# Nanobody variants against a bacterial cold-shock protein

The surface this nanobody covers consists mostly of beta strands, with exposed aromatic and aliphatic side chains bordered by charged residues. It belongs to a cold-shock protein from Alphaproteobacteria. Nothing here rests on measured binding; every structure and effect is predicted.

Target sequence: MAEVIHCIITSSLEGKGAFGVRKDTDENCYFPVSVAEALDIEAFEEVEAIVVRNDRADPAWRAIKARRVERT

Starting binder sequence: EVQLVESGGGLVQAGGSLRLSCAASGFTFSDYAMGWYRQAPGKQRVVVASIRKNGITRYPDSVKGRFTISRDNAKNTVYLQMNSLKPEDTAVYYCAKAAKFSPGPSNHWGQGTQVTVSS

Structure prediction before any mutation:
Amino acid sequence: MAEVIHCIITSSLEGKGAFGVRKDTDENCYFPVSVAEALDIEAFEEVEAIVVRNDRADPAWRAIKARRVERT
Amino acid sequence: EVQLVESGGGLVQAGGSLRLSCAASGFTFSDYAMGWYRQAPGKQRVVVASIRKNGITRYPDSVKGRFTISRDNAKNTVYLQMNSLKPEDTAVYYCAKAAKFSPGPSNHWGQGTQVTVSS
Repeated sequence: MAEVIHCIITSSLEGKGAFGVRKDTDENCYFPVSVAEALDIEAFEEVEAIVVRNDRADPAWRAIKARRVERT
Repeated sequence: EVQLVESGGGLVQAGGSLRLSCAASGFTFSDYAMGWYRQAPGKQRVVVASIRKNGITRYPDSVKGRFTISRDNAKNTVYLQMNSLKPEDTAVYYCAKAAKFSPGPSNHWGQGTQVTVSS
């Protein structure tokens, strides 16, 4: 089931993707490189993301689409 | 173990200033980006400043020009200078450490310091 949520990015590495935490639940969310690269994501940025339940227990969520929240 | 201890909060009149400090230990401070976020009761947390290890800073428009983040790598300390304070800046302010590339830094936040701005 896909959800639209806001995350704060907590780490990123060029060529690897990013991790963030959901602002509403504090659960971890993985941002695959295909999603993260398009945004040039950095730690402490806020993004709006479409997430699905991950097959793993941690990170519990995986982003399939995301955009930077324009209110910097 | 990572420890982040915030200080410098308090009660201040609108238009006033406060300087927050965050003492960091348990990691190589100069290798990590640092940030400040705040959370008011009933609201989600908001990032209000970040500083990379190379010194590049970022701010949301709501505080840009009023807040300044800085770091002192020799003292393992990150600061937030808050000027022209407004009642809407009232919140608990938390210092945060970025991770390198790993899931959630749930233990990389301090306990917070209360800032209350009265009109």

Residues are numbered sequentially along each chain, without an antibody numbering scheme. Each design changes the incumbent, the best binder so far, and is compared with it.

1. Will G to Q at position 35 let the binder engage the target more strongly? No, far less strongly, the prediction says. This CDR1 glycine only grazes target F44, and with glutamine the binder cannot be placed reliably. There may be little room for a side chain here.

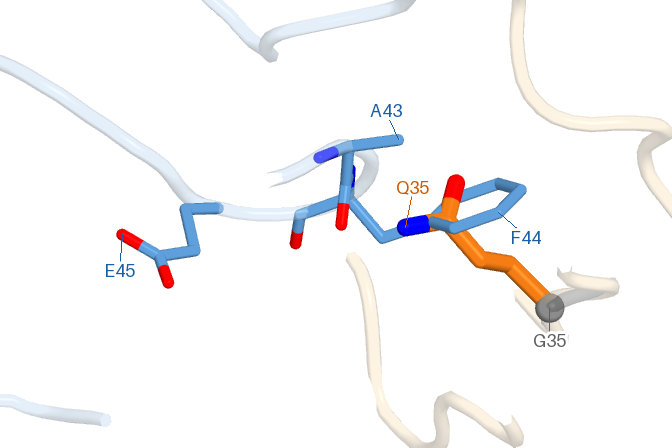
G to Q at position 35 near target A43, F44 and E45, with the old residue gray, the new one orange and the target's residues blue. Dashes in these pictures mark polar contacts in a single prediction; the discussion ignores those that don't recur across predictions.

2. Does Y to L at position 59 render the binder less effective at binding the target? No; it is predicted to be about equally effective. Neither residue at this CDR2 position keeps a steady target contact, which probably explains the tolerance. The starting binder remains the incumbent.

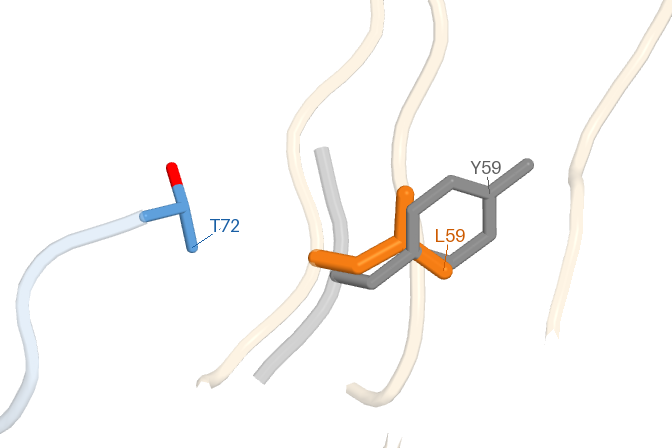
Y to L at position 59, with target T72.

3. True or false: relative to the incumbent, A to L at position 96 with A to Y at position 98 would favor binding. False; the pair is expected to disfavor it heavily. Both CDR3 alanines lie against target F44, and the variant has no dependable modelled pose. Crowding is plausible, though neither change is tested alone.

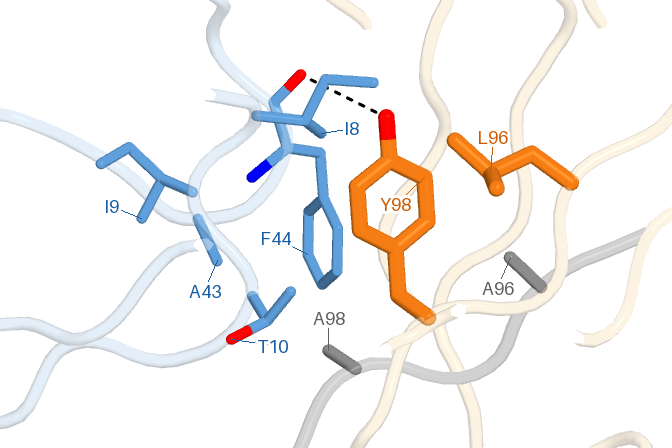
A to L at position 96 and A to Y at position 98, with target I8, I9, T10, A43 and F44.

4. After A to E at position 98 and P to I at position 103, how well does this binder bind? Probably less well than before, by prediction. In the incumbent, A98 meets target F44, while P103 rests on target F19 and N28. The new contacts are uncertain. A charge beside an aromatic ring may be costly, but the isoleucine could also contribute.

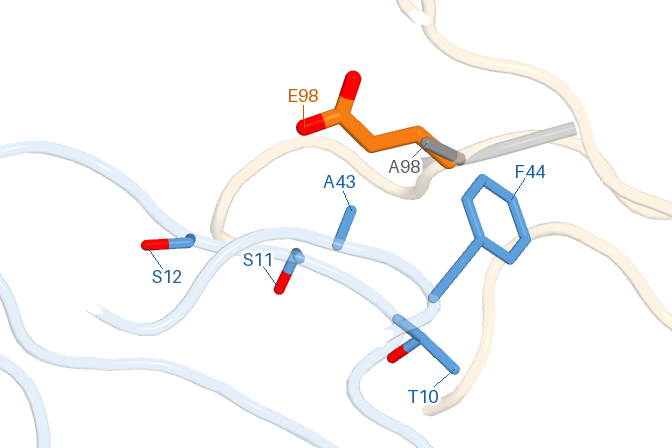
A to E at position 98, with target T10, S11, S12, A43 and F44.

5. Does R to Y at position 58 strengthen or weaken the complex? It greatly weakens the predicted complex. This CDR2 arginine has no lasting target contact in the incumbent, and the tyrosine variant yields no trustworthy arrangement, so the contacts do not explain the loss.

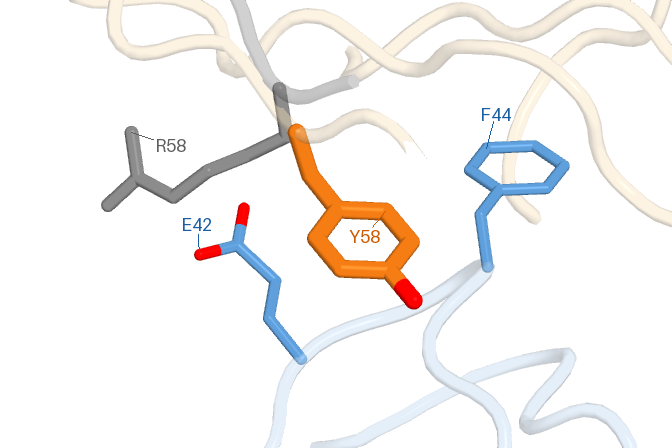
R to Y at position 58, with target E42 and F44.

6. Will G to R at position 35 let the binder engage the target more strongly? No, much less strongly in the model. A long, charged side chain replaces the glycine that skims target F44, and no clear binding mode emerges. As with glutamine, lack of space is a reasonable inference.

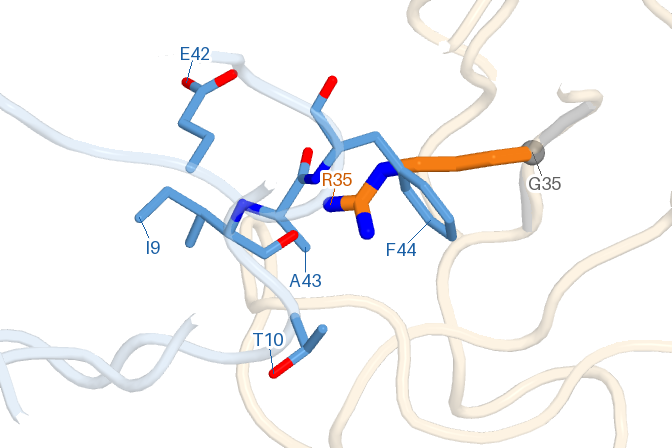
G to R at position 35, with target I9, T10, E42, A43 and F44.

7. Do S to M at position 50 and P to H at position 105 render the binder less effective? Yes, it is predicted to be less effective. Binder S50 in CDR2 sits against target F44, and binder P105 in CDR3 against target T10. Either larger replacement might spoil the fit, but their placement is too uncertain to tell.

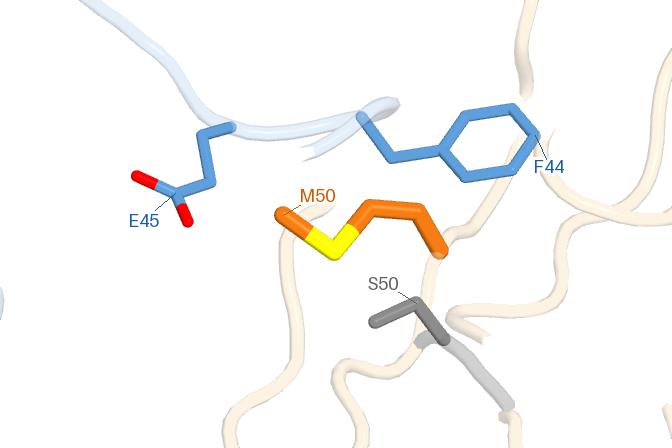
S to M at position 50, with target F44 and E45.

8. True or false: relative to the incumbent, P to A at position 103 would favor binding. True, as computed, and this design becomes the incumbent. Alanine gives up proline's contacts with target F19 and N28, and the backbones of binder S102 and G104 lose hydrogen bonds to target S11 and N28. In exchange, binder Q44, F101 and P105 gain contacts with target D24, Y30 and F19, respectively. The loop may settle differently, though this trade does not clearly explain the gain.

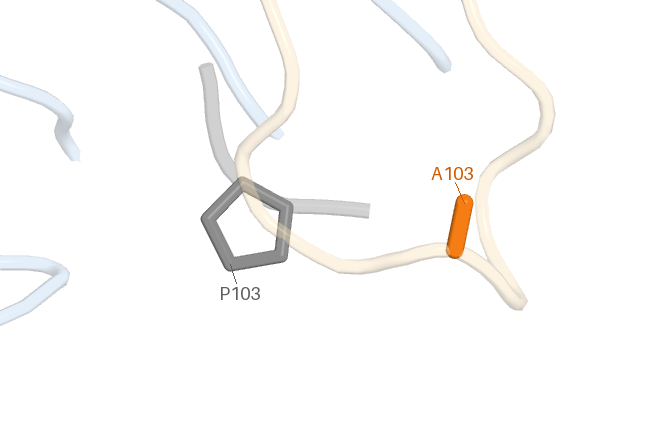
P to A at position 103, with no target residue near enough to draw.

9. After A to H at position 99 and G to F at position 104, how well does this binder bind? Probably far less well, since the prediction worsens sharply and leaves the pose unresolved. In the incumbent, A99 forms a backbone-to-backbone hydrogen bond with target T10, and G104 brushes target S11 and F19. Bulk at either position may prevent that close approach.

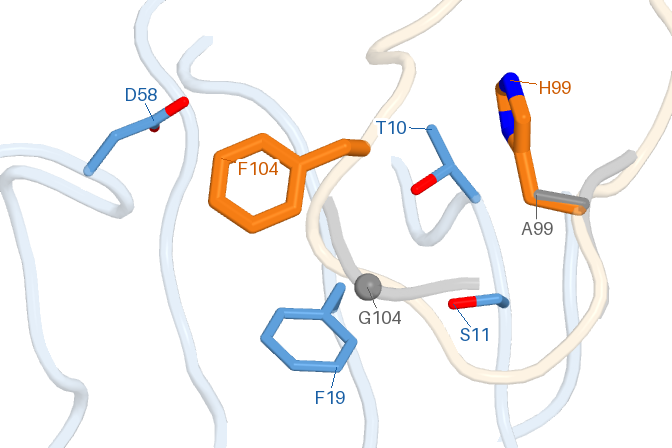
A to H at position 99 and G to F at position 104, with target T10, S11, F19 and D58.

10. Does P to G at position 105 with S to R at position 106 strengthen or weaken the complex? It strengthens the modelled complex, and both changes are carried forward. Glycine surrenders proline's packing against target F19, N28, D58 and P59. Where serine hardly reaches target T10, arginine lies along target V21, forms a salt bridge with D26, and hydrogen-bonds to N28 and the D26 backbone. The binder also shifts, its Y37, Q44 and R58 gaining hydrogen bonds to target F44, K23 and D40, respectively. Charge pairing and loop flexibility may both help; their shares cannot be separated.

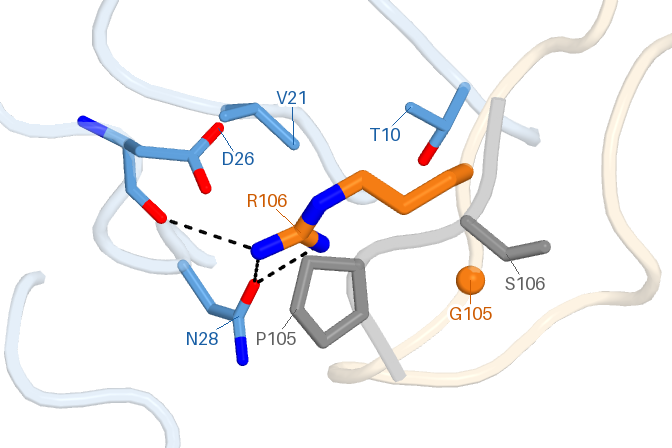
P to G at position 105 and S to R at position 106, with target T10, V21, D26 and N28.

11. Will A to P at position 103 let the binder engage the target more strongly? No, about as strongly, by prediction. In the shifted pose, both residues touch target F19 and P59 and make a backbone hydrogen bond to N28; proline adds target D58. Alanine's earlier advantage thus seems to depend on the surrounding loop. The incumbent keeps A103.

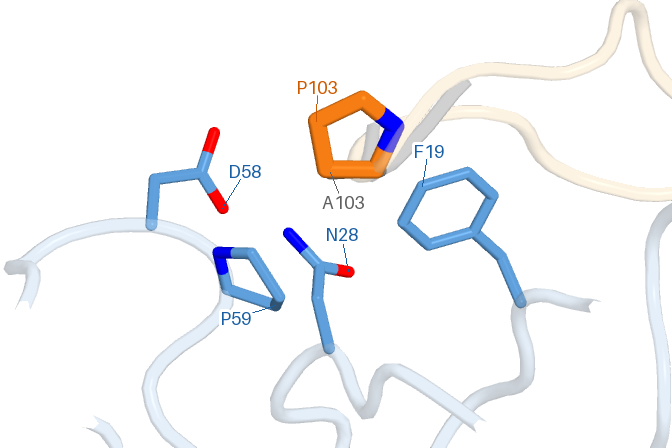
A to P at position 103, with target F19, N28, D58 and P59.

12. Does S to D at position 102 render the binder less effective? Yes, much less effective in the model. Serine lightly touches target S11 and F19, whereas aspartate holds no steady contact. Binder Y37, Q44 and R58 lose their hydrogen bonds, although other contacts appear, including a salt bridge from binder R52 to target E45. The harm may therefore be indirect.

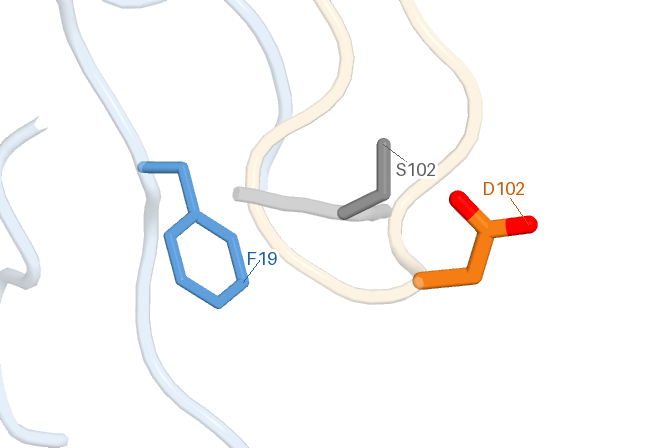
S to D at position 102, with target F19.

13. True or false: relative to the incumbent, A to H at position 99 with F to N at position 101 would favor binding. False; it is predicted to disfavor binding severely. Binder F101 nestles against target S11 to L13 and K16 to F19, while binder A99 pairs with target T10. The variant finds no convincing placement. Small, polar asparagine probably cannot replace the ring, but the histidine may also hurt.

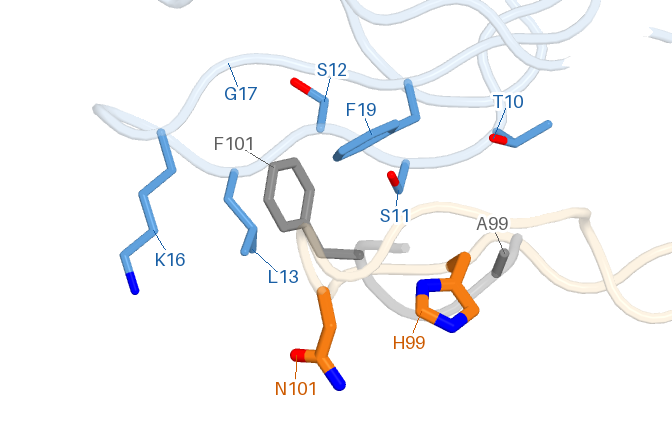
A to H at position 99 and F to N at position 101, with target T10 to L13, K16, G17 and F19.

14. After N to F at position 107, how well does this binder bind? Probably better than before, the model indicates, and the change is kept. Asparagine touches target T10 and F44 and hydrogen-bonds to the I9 backbone. Phenylalanine drops that bond but spreads across target I8, I9, T10 and F44. Elsewhere, binder R52 gains a hydrogen bond to the target D40 backbone, while binder Y37, Q44 and V47 lose contacts. Covering this largely nonpolar patch plausibly outweighs the losses.

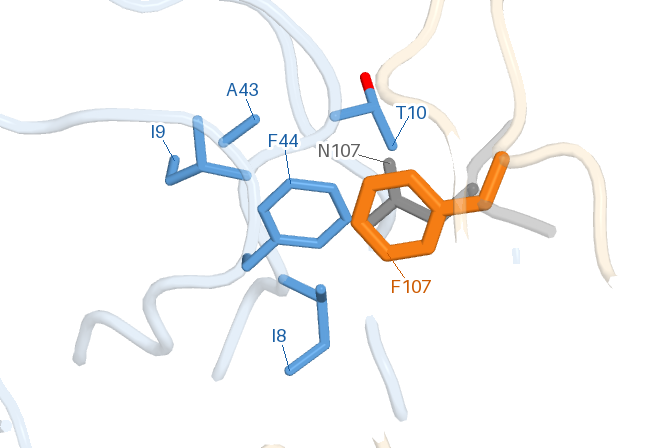
N to F at position 107, with target I8, I9, T10, A43 and F44.

15. Does G to H at position 35 strengthen or weaken the complex? It is expected to weaken it greatly. Glycine still just reaches target F44, and histidine leaves the binding geometry undetermined. Amide, charged and ring-shaped replacements all fare badly, suggesting a need for glycine's size or backbone freedom.

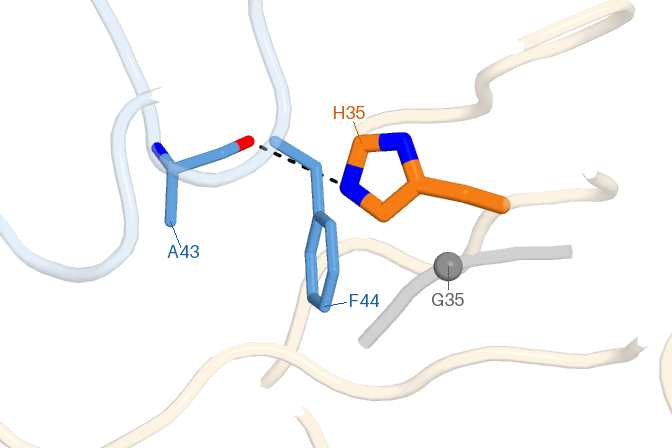
G to H at position 35, with target A43 and F44.

16. Do F to T at position 101 and R to H at position 106 render the binder less effective? Yes, far less effective, as computed. Of phenylalanine's broad footprint, threonine retains only target L13. Histidine still touches target V21 and hydrogen-bonds to D26, but lacks arginine's salt bridge and its bond to target N28. New backbone hydrogen bonds from binder K100 and G105 apparently cannot compensate, and either change could drive the loss.

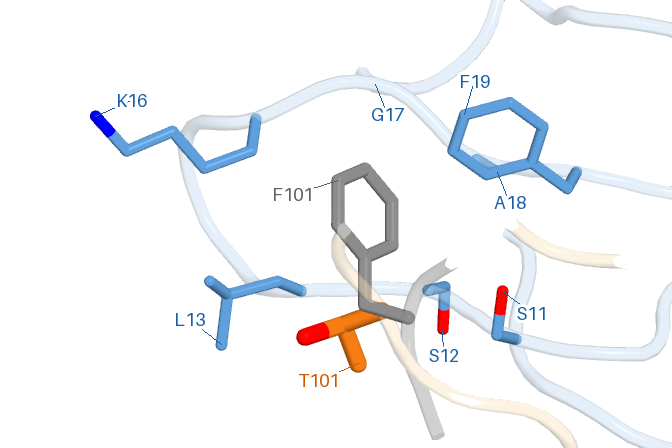
F to T at position 101, with target S11 to L13 and K16 to F19.

The best overall is design 14, which carries A103, G105, R106 and F107 and is predicted to bind far better than the start.

Its sequence: EVQLVESGGGLVQAGGSLRLSCAASGFTFSDYAMGWYRQAPGKQRVVVASIRKNGITRYPDSVKGRFTISRDNAKNTVYLQMNSLKPEDTAVYYCAKAAKFSAGGRFHWGQGTQVTVSS

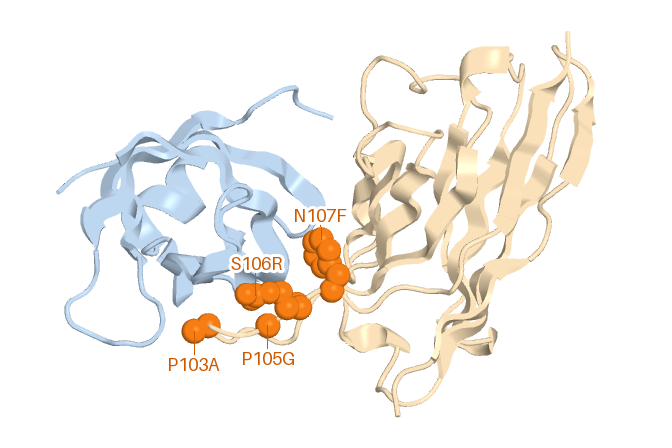
The whole final complex, with the target pale blue, the binder pale orange and side chains that differ from the start as orange spheres.

Against this target, the predictions favor an interface carried largely by CDR3: aromatic rings at binder position 101, against target L13 and F19, and at 107, over target I8 and F44. They also favor arginine at 106, facing target D26, together with glycine at 105. Binder A99 supplies backbone pairing with target T10, and in this setting position 103 accepts alanine or proline. In CDR2, R52 and R58 both form salt bridges with target D40, and R58 also with target E45.

Around target F44, the predictions favor keeping binder G35, S50, A96 and A98 small, although only position 35 is tested alone. They disfavor tyrosine at binder position 58 and aspartate at 102 and, on the evidence of paired changes, added bulk at 99 and 104 or loss of the ring at 101.